Engineer: What does the binder cover on this target, a thiamine-binding protein domain-containing protein from Bacteroidota?

Analyst: A patch built from helix, strand and loop. It mixes acidic and basic side chains with a few greasy ones, and it also offers exposed backbone. The binder is an antibody Fv, with VH and VL both touching the patch. The complexes are modelled and the effects on binding are computed from them, so everything here is prediction, not measurement.

Engineer: These are the starting sequences, numbered sequentially along each chain.
Target: MEKQVTAEMSFFPVQTGDYKSEINKAIEIIRGFNLEYKIGLLSTTVRGDQTLIFKMVYKVFSSMDEQCKFVLSVKYSNLPL
Starting binder: VH: QVQLVQSGAEVKKPGSSVKVSCKASGGTFRRSFFSWVRQAPGQGLEWMGWINFKYRVTNYAQKFQGRVIITADESSNTAYMELNSLKSEDTAVYYCAKGDLPSGPDEEFGTPSIPGIWGQGTMVTVSS VL: DIVLTQTPLSLPVSLGDQASISCRSSQSVLGMDGEYYLHWYLQKPGQSPKLLIYKVSNRESGVPDRFSGSGSGTDFTLKISRVEAEDLGVYFCSQVTRNARETFGAGTKLELK

In silico complex, binder last:
């Protein structure tokens, strides 16, 4: 049985002069998981299968770790939207 | 124009494996999802899985988990589907299909991609 | 997975008839943007499926306006106002929503009487 998870993600690049470029890279990784998402002013909400959600968060962290210093904040919920 | 050209028909014995290729041309594929869908003779369409071309993220239908491997080679713009431990019920036409990121005119929202471009299909026959 | 139930499975018509095909989903196909993510494909004999209508009512480029889609909730309809010979084939509804897993209806064969 598939389990649905919602993740609210905030990606904060630090120690960079081009923070928008780093945010856009993180968003493009999120888009690569074929999930539903909404890009908000302060965070991006992603909804989908539990396994894909956790794979996506891991991929964002691991890929961006090679690009810049950052803080990644994630809230997970199993509540229906 | 974007085109998807698949490898030719194959005849296989039960227990063997098949690897079908799907070469993409005529566009950009960085933001593309490639799906594999099969159709047994006289039957409907059955989704097998997808791969994101750039990041090689995969998602497989539960029925094929453990038997299917979907890969991509960005340098040749080619996606591959390998199905192992073939049985006679795996006889089907195998299609690849391409979808882009599902964001519409409003990029605030995204949803799973909608395959709009399909390959010609590859007949795989499994017989003893 | 979301089950899509198409009716009828076979639809005999005469050229010029209006045709109507139903697709019912076992669960909501409503996306986060408030749109329903239910799509229609046509597979002509010997050909690959071709996307006709996406997100209920949006015609893909090159699709004639005699094709229209409608519906909400879990019930969706594809209509052809005047069937032409090139419209014959098998129509599939499909969805890819929350789990990123695509499912298809069983298909409706549009064929001459």
């Amino acid at each position: 049985m598939e389990k649905q998870v919602t993740a609210e993600m905030s990606f904060f690049p630090v120690q960079t002069g081009d923070y928008k470029s780093e945010i856009n890279k993180a968003i493009e990784i999120i888009r690569g998981f074929n999930l539903e998402y909404k890009i908000g002013l302060l965070s991006t909400t992603v909804r989908g299968d539990q396994t894909l959600i956790f794979k996506m968060v891991y991929k964002v962290f691991s890929s961006m770790d090679e690009q810049c210093k950052f803080v990644l904040s994630v809230k997970y919920s199993n509540l229906p939207l | 124009q974007v085109q998807l050209v698949q490898s030719g028909a194959e005849v296989k014995k039960p227990g063997s494996s098949v690897k079908v290729s799907c070469k993409a041309s005529g566009g950009t594929f960085r933001r593309s999802f490639f799906s594999w869908v099969r159709q047994a003779p006289g039957q409907g369409l059955e989704w097998m899985g997808w791969i994101n071309f750039k990041y090689r993220v995969t998602n497989y239908a539960q029925k094929f988990q453990g038997r299917v491997i979907i890969t991509a080679d960005e340098s040749s713009n080619t996606a591959y589907m390998e199905l192992n431990s073939l049985k006679s019920e795996d006889t089907a036409v195998y299609y690849c299909a391409k979808g882009d990121l599902p964001s519409g005119p409003d990029e605030e929202f995204g949803t799973p991609s909608i395959p709009g471009i399909w390959g010609q299909g590859t007949m795989v026959t499994v017989s003893s | 997975d979301i089950v899509l139930t198409q009716t009828p499975l076979s639809l005999p018509v005469s050229l010029g008839d209006q045709a109507s095909i139903s697709c019912r989903s076992s669960q909501s196909v409503l996306g986060m943007d408030g749109e329903y993510y239910l799509h229609w494909y046509l597979q002509k004999p010997g050909q690959s499926p071709k996307l006709l209508i996406y997100k209920v009512s949006n015609r893909e480029s090159g699709v004639p306006d005699r094709f229209s889609g409608s519906g909400s909730g879990t019930d969706f309809t594809l209509k052809i106002s005047r069937v032409e010979a090139e419209d014959l084939g098998v129509y599939f509804c499909s969805q890819v929503t929350r789990n990123a897993r695509e499912t298809f209806g069983a298909g409706t064969k549009l064929e001459l009487k």
The first variant puts phenylalanine in place of VH Trp50. What does the tryptophan touch?

Analyst: It sits in CDR-H2 against the target's Phe33, Asn34 and Leu52. With phenylalanine, predicted binding is weaker, so the starting design remains the working design. Phe50 keeps only the Asn34 contact; probably the smaller ring cannot cover the same area.

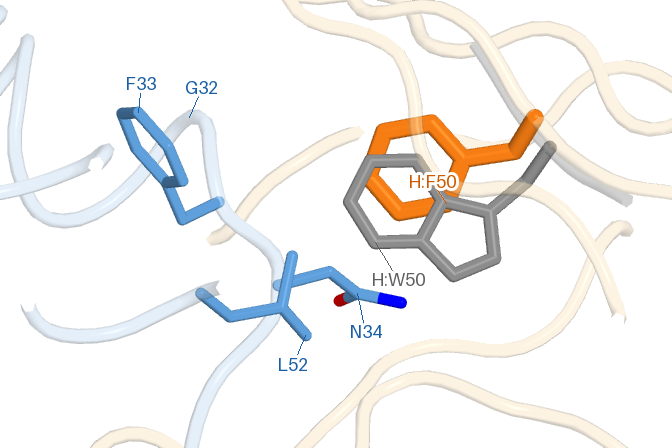
VH phenylalanine in place of Trp50, with target Gly32, Phe33, Asn34 and Leu52; the old side chain is gray, the new one orange and the target blue. In every panel, a dashed line is a polar contact in that particular model; the text follows the consensus of the predictions, so the two can differ.

Engineer: Next, three CDR-H2 mutations together: leucine in place of VH Trp50, valine in place of VH Tyr55 and tryptophan in place of VH Thr58. Tyr55 lies on the target's Ile29 and Lys59, while Thr58 only skims Leu52 and Lys55.

Analyst: Computed binding goes down, and the working design stays put. Leu50 has no lasting contact, Val55 moves to the target's Gly32, and Trp58 gains little. Lost aromatic surface at 50 is a likely factor, but the three effects can't be separated.

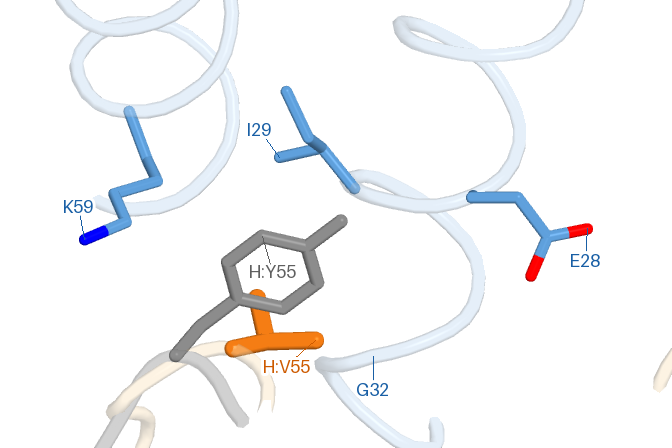
VH valine in place of Tyr55, with target Glu28, Ile29, Gly32 and Lys59.

Engineer: Now a single mutation at that tyrosine, which touches Ile29 and Lys59: phenylalanine in place of VH Tyr55.

Analyst: This one is computed to be favorable, and it becomes the working design. Phe55 keeps Ile29 and trades Lys59 for the target's Glu28. The ring stays and only the hydroxyl goes, which may suit the greasy contact with Ile29.

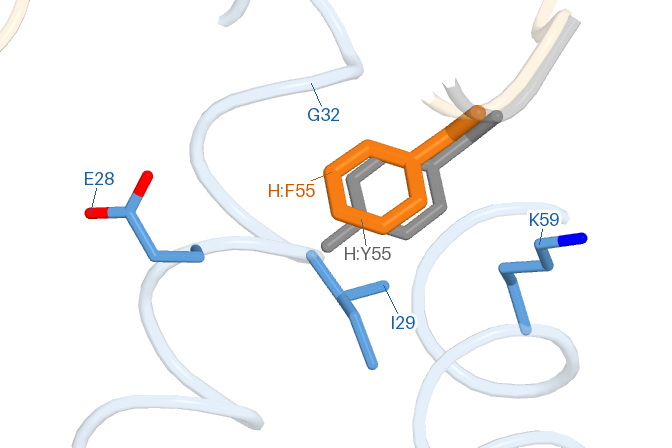
VH phenylalanine in place of Tyr55, with target Glu28, Ile29, Gly32 and Lys59.

Engineer: On to VL: phenylalanine in place of Met32 in CDR-L1. The methionine lies across the target's Glu36, Tyr37, Thr45 and Arg47, and its backbone hydrogen-bonds to Glu36.

Analyst: Predicted binding is essentially unchanged, so the mutation is not carried forward. Phe32 repeats every one of those contacts, backbone bond included. Either large, nonpolar side chain seems able to fill this site.

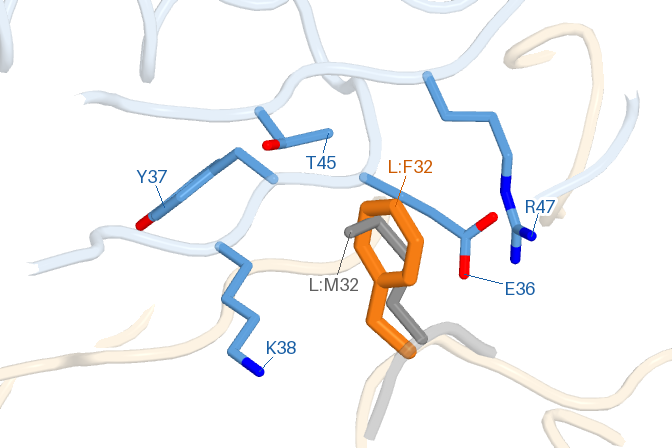
VL phenylalanine in place of Met32, with target Glu36, Tyr37, Lys38, Thr45 and Arg47.

Engineer: In CDR-H3, glutamate replaces VH Pro112, which rests on the target's Asn34.

Analyst: Predicted binding is much weaker, and the working design is kept. Glu112 still reaches Asn34, but its negative charge now lies near the target's Glu36. Repulsion between the two is the likely cost.

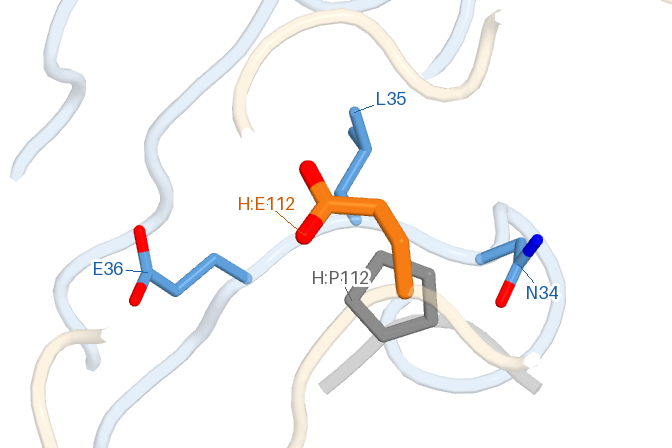
VH glutamate in place of Pro112, with target Asn34, Leu35 and Glu36.

Engineer: Then proline in place of VL Arg101, in CDR-L3. That arginine forms a salt bridge with the target's Glu2.

Analyst: Computed binding goes down, so Arg101 stays. The proline makes no steady contact with the target. Losing the opposite charge facing Glu2 is the simplest explanation.

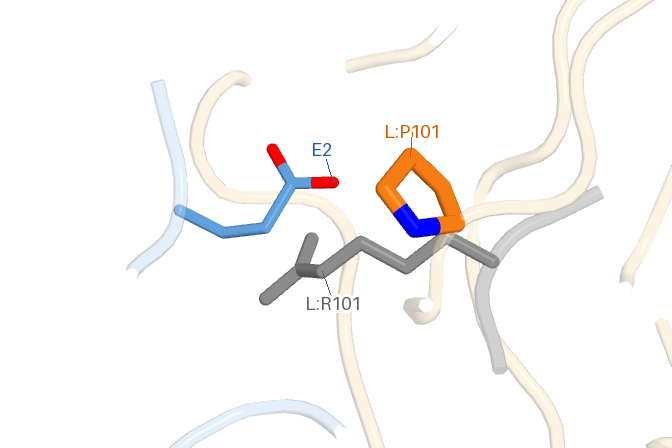
VL proline in place of Arg101, with target Glu2.

Engineer: Back to VH Trp50, which in the working design covers the target's Phe33 and Asn34. This variant has aspartate there.

Analyst: It is computed to be strongly unfavorable, and the tryptophan is retained. Asp50 holds nothing steadily, even though VH Phe55 picks up contacts with the target's Gly32 and Phe33. A small, charged side chain is presumably a poor stand-in for a broad aromatic one beside Phe33.

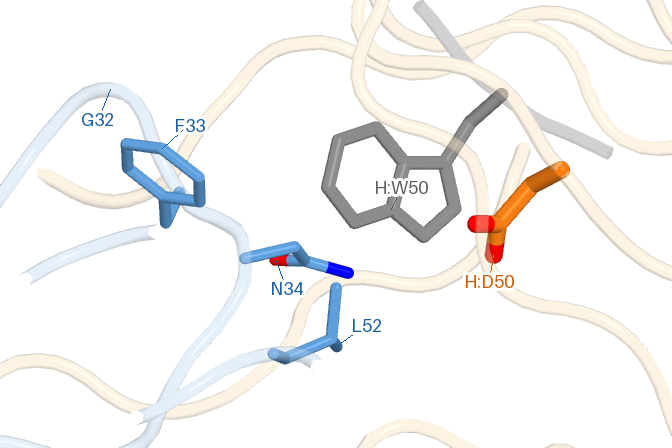
VH aspartate in place of Trp50, with target Gly32, Phe33, Asn34 and Leu52.

Engineer: Leucine in place of VH Gly110 comes next. The glycine, in CDR-H3, pairs backbone to backbone with the target's Tyr37.

Analyst: Predicted binding is weaker; the glycine remains. The backbone bond survives, and Leu110 even adds contacts with the target's Arg31 and Tyr37. More contact does not help here, perhaps because the added bulk is hard to accommodate.

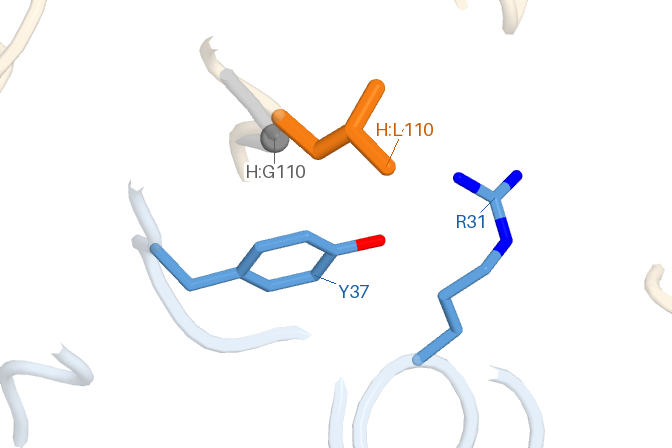
VH leucine in place of Gly110, with target Arg31 and Tyr37.

Engineer: Another CDR-H3 glycine, VH Gly99, has no steady contact with the target. The mutation is histidine in its place.

Analyst: Computed binding goes up, and histidine enters the working design. Yet His99 only grazes the target's Asn34. Elsewhere, VH Thr58 gains a backbone hydrogen bond to the target's Lys55, while VH Leu101 loses its contact with the target's Arg31. These contacts don't clearly explain the gain.

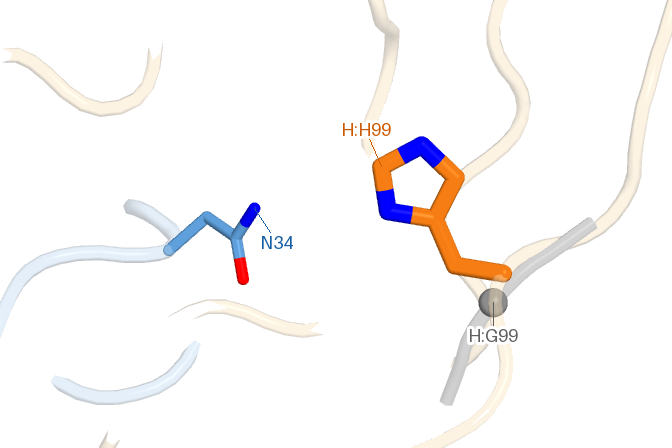
VH histidine in place of Gly99, with target Asn34.

Engineer: Three mutations at once: serine in place of VH Thr111, phenylalanine in place of VL Gly31 and serine in place of VL Asn99. Thr111 and Gly31 sit at the edge of contact; Asn99 hydrogen-bonds to the target's Glu2 and lies against Asp49.

Analyst: There is no real change in predicted binding, and the working design stands. Ser99 keeps Glu2 and adds a hydrogen bond to the target's Gln4, and Phe31 settles on Glu36. Against that, VH Thr58 loses its bond to Lys55. Gains and losses may offset one another, but the bundle hides each share.

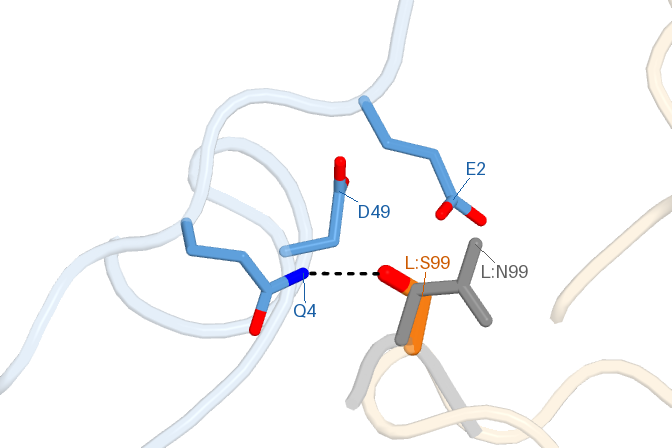
VL serine in place of Asn99, with target Glu2, Gln4 and Asp49.

Engineer: Another set of three: isoleucine in place of VH Phe33, aspartate in place of VH Gly110 and tyrosine in place of VL Leu30. VH Phe33 covers the target's Gly32, Phe33 and Asn34. Gly110 has its backbone bond to Tyr37, and Leu30 is marginal, near Arg47.

Analyst: Computed binding drops sharply, so none of the three is kept. Ile33 holds only Asn34, while Asp110 keeps the backbone bond and touches Tyr37. The lost aromatic contact at VH 33 probably contributes, though no single mutation can be blamed.

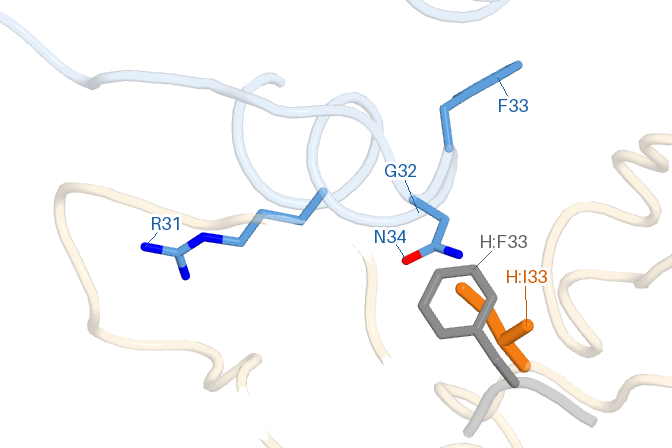
VH isoleucine in place of Phe33, with target Arg31, Gly32, Phe33 and Asn34.

Engineer: What about aspartate in place of VH Thr58, whose backbone hydrogen-bonds to the target's Lys55?

Analyst: The mutation is computed to be unfavorable, and threonine stays. That is a surprise on paper, since Asp58 keeps the backbone bond and adds a salt bridge with Lys55. The contacts don't show where the penalty comes from.

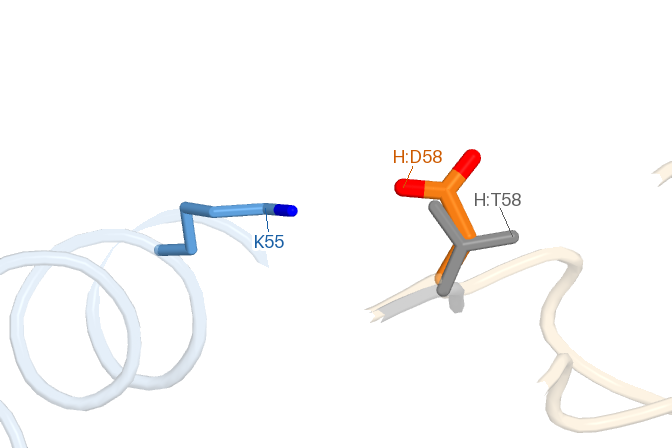
VH aspartate in place of Thr58, with target Lys55.

Engineer: The next variant combines leucine in place of VH Val57, serine in place of VH Asp106 and isoleucine in place of VH Pro112. Val57 touches the target's Phe33, Asp106 hovers near Arg31, and Pro112 now rests on Glu36.

Analyst: Predicted binding is weaker, leaving the working design as it was. Leu57 reaches Gly32 as well as Phe33, and Ile112 still meets Glu36, but Ser106 touches nothing steadily and Thr58's bond to Lys55 disappears. That lost bond may matter; which mutation causes the drop is unclear.

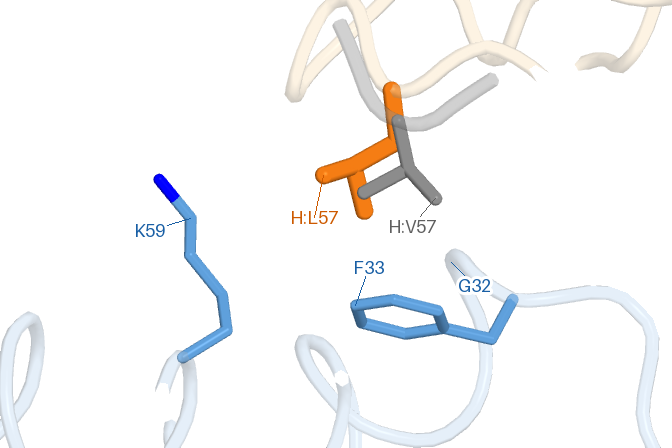
VH leucine in place of Val57, with target Gly32, Phe33 and Lys59.

Engineer: At VH Gly110, with its backbone bond to Tyr37, a smaller change: serine.

Analyst: Computed binding goes down again, and glycine is kept. Ser110 preserves the bond and adds contact with Tyr37. Even a small side chain seems unwelcome here, which fits a tight site.

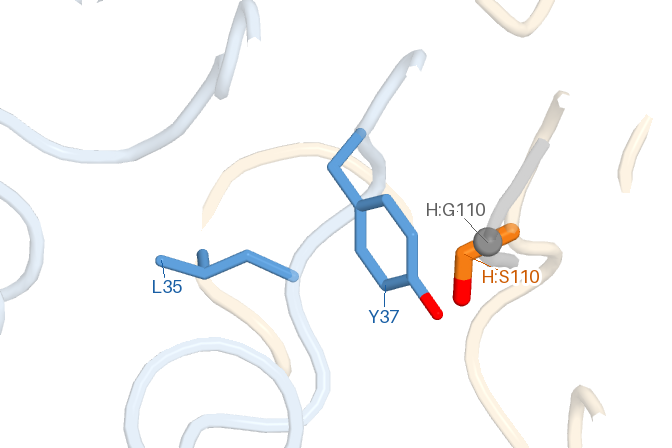
VH serine in place of Gly110, with target Leu35 and Tyr37.

Engineer: Now asparagine in place of VH Arg31, aspartate in place of VH Gly104 and serine in place of VL Thr97. Arg31 makes a salt bridge with the target's Glu28; the other two have no steady contact.

Analyst: Predicted binding is stronger, and all three mutations join the working design. Asn31 replaces the salt bridge with a hydrogen bond to Glu28, while Asp104 and Ser97 remain without steady contacts. VH Glu108 also gains a salt bridge with the target's Lys38. That new charge pairing may help, but the credit can't be divided among the three.

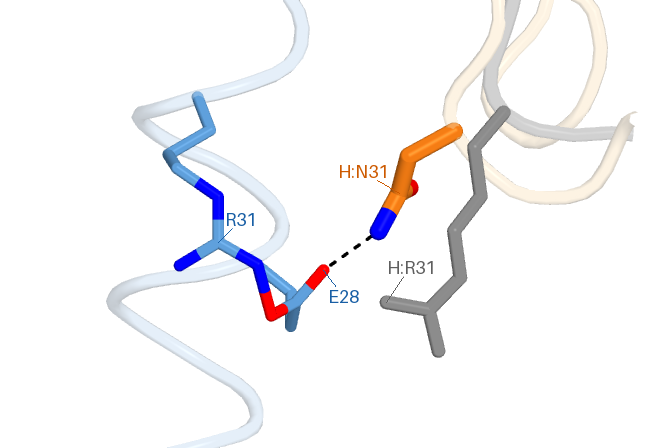
VH asparagine in place of Arg31, with target Glu28 and Arg31.

Engineer: And tyrosine in place of VH Ser103, which sits at the fringe near the target's Tyr37?

Analyst: Predicted binding stays about level, so serine is retained. Tyr103 finds no steady contact, and the Glu108 salt bridge with Lys38 is lost. Why that loss isn't costlier is not evident from the contacts.

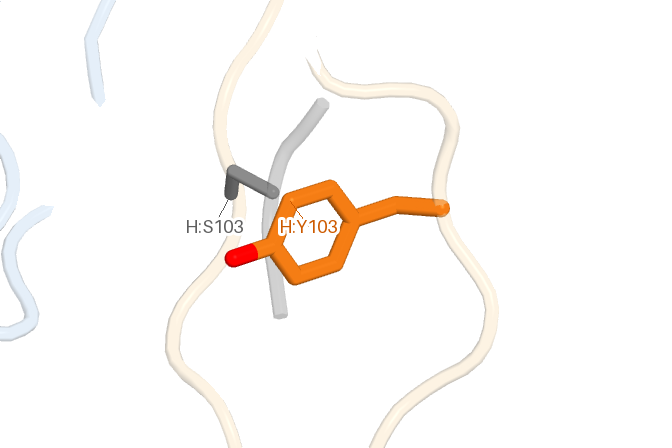
VH tyrosine in place of Ser103, with the old binder laid onto the new pose; no target residue is close enough to be drawn.

Engineer: So which design is the overall best?

Analyst: The one carrying Asn31, Phe55, His99 and Asp104 in VH and Ser97 in VL. Its predicted binding is far stronger than the starting design's, and its modelled interface is confident.
Final binder: VH: QVQLVQSGAEVKKPGSSVKVSCKASGGTFRNSFFSWVRQAPGQGLEWMGWINFKFRVTNYAQKFQGRVIITADESSNTAYMELNSLKSEDTAVYYCAKHDLPSDPDEEFGTPSIPGIWGQGTMVTVSS VL: DIVLTQTPLSLPVSLGDQASISCRSSQSVLGMDGEYYLHWYLQKPGQSPKLLIYKVSNRESGVPDRFSGSGSGTDFTLKISRVEAEDLGVYFCSQVSRNARETFGAGTKLELK

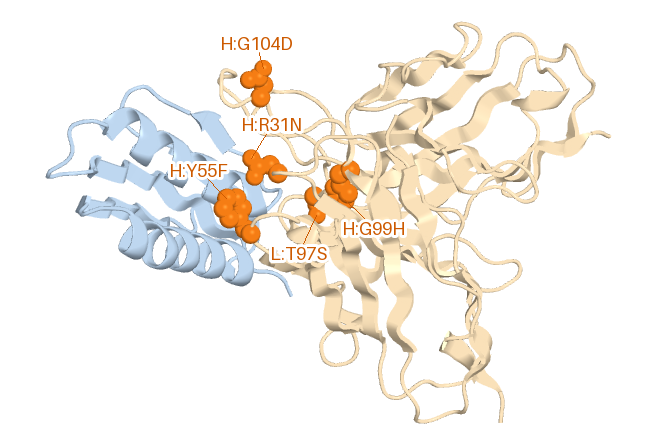
The whole final complex, with the target pale blue, the binder pale orange and the side chains that differ from the start as orange spheres.

Engineer: What does this target want from a binder?

Analyst: The predictions favor broad aromatic side chains from VH around the target's Phe33 and Asn34. Trp50 is the clearest case, since phenylalanine and aspartate each weaken computed binding there; Phe33 looks similar, but was tested only in a bundle. At VH 55, phenylalanine is favored over tyrosine beside Ile29.

VH Gly110 is best left bare: leucine and serine are each unfavorable alone, although the backbone bond persists. VH 112 should avoid negative charge near Glu36, and proline remains the preferred choice.

In VL, an arginine at 101 suits acidic Glu2, and a large nonpolar residue at 32, methionine or phenylalanine, suits the surface around Tyr37. At VH 31, asparagine can stand in for arginine opposite Glu28, at least alongside its two companion mutations.

Finally, extra contacts are no guarantee. Aspartate at VH 58 gains a salt bridge and still loses predicted binding, whereas histidine at VH 99 helps while scarcely meeting the target.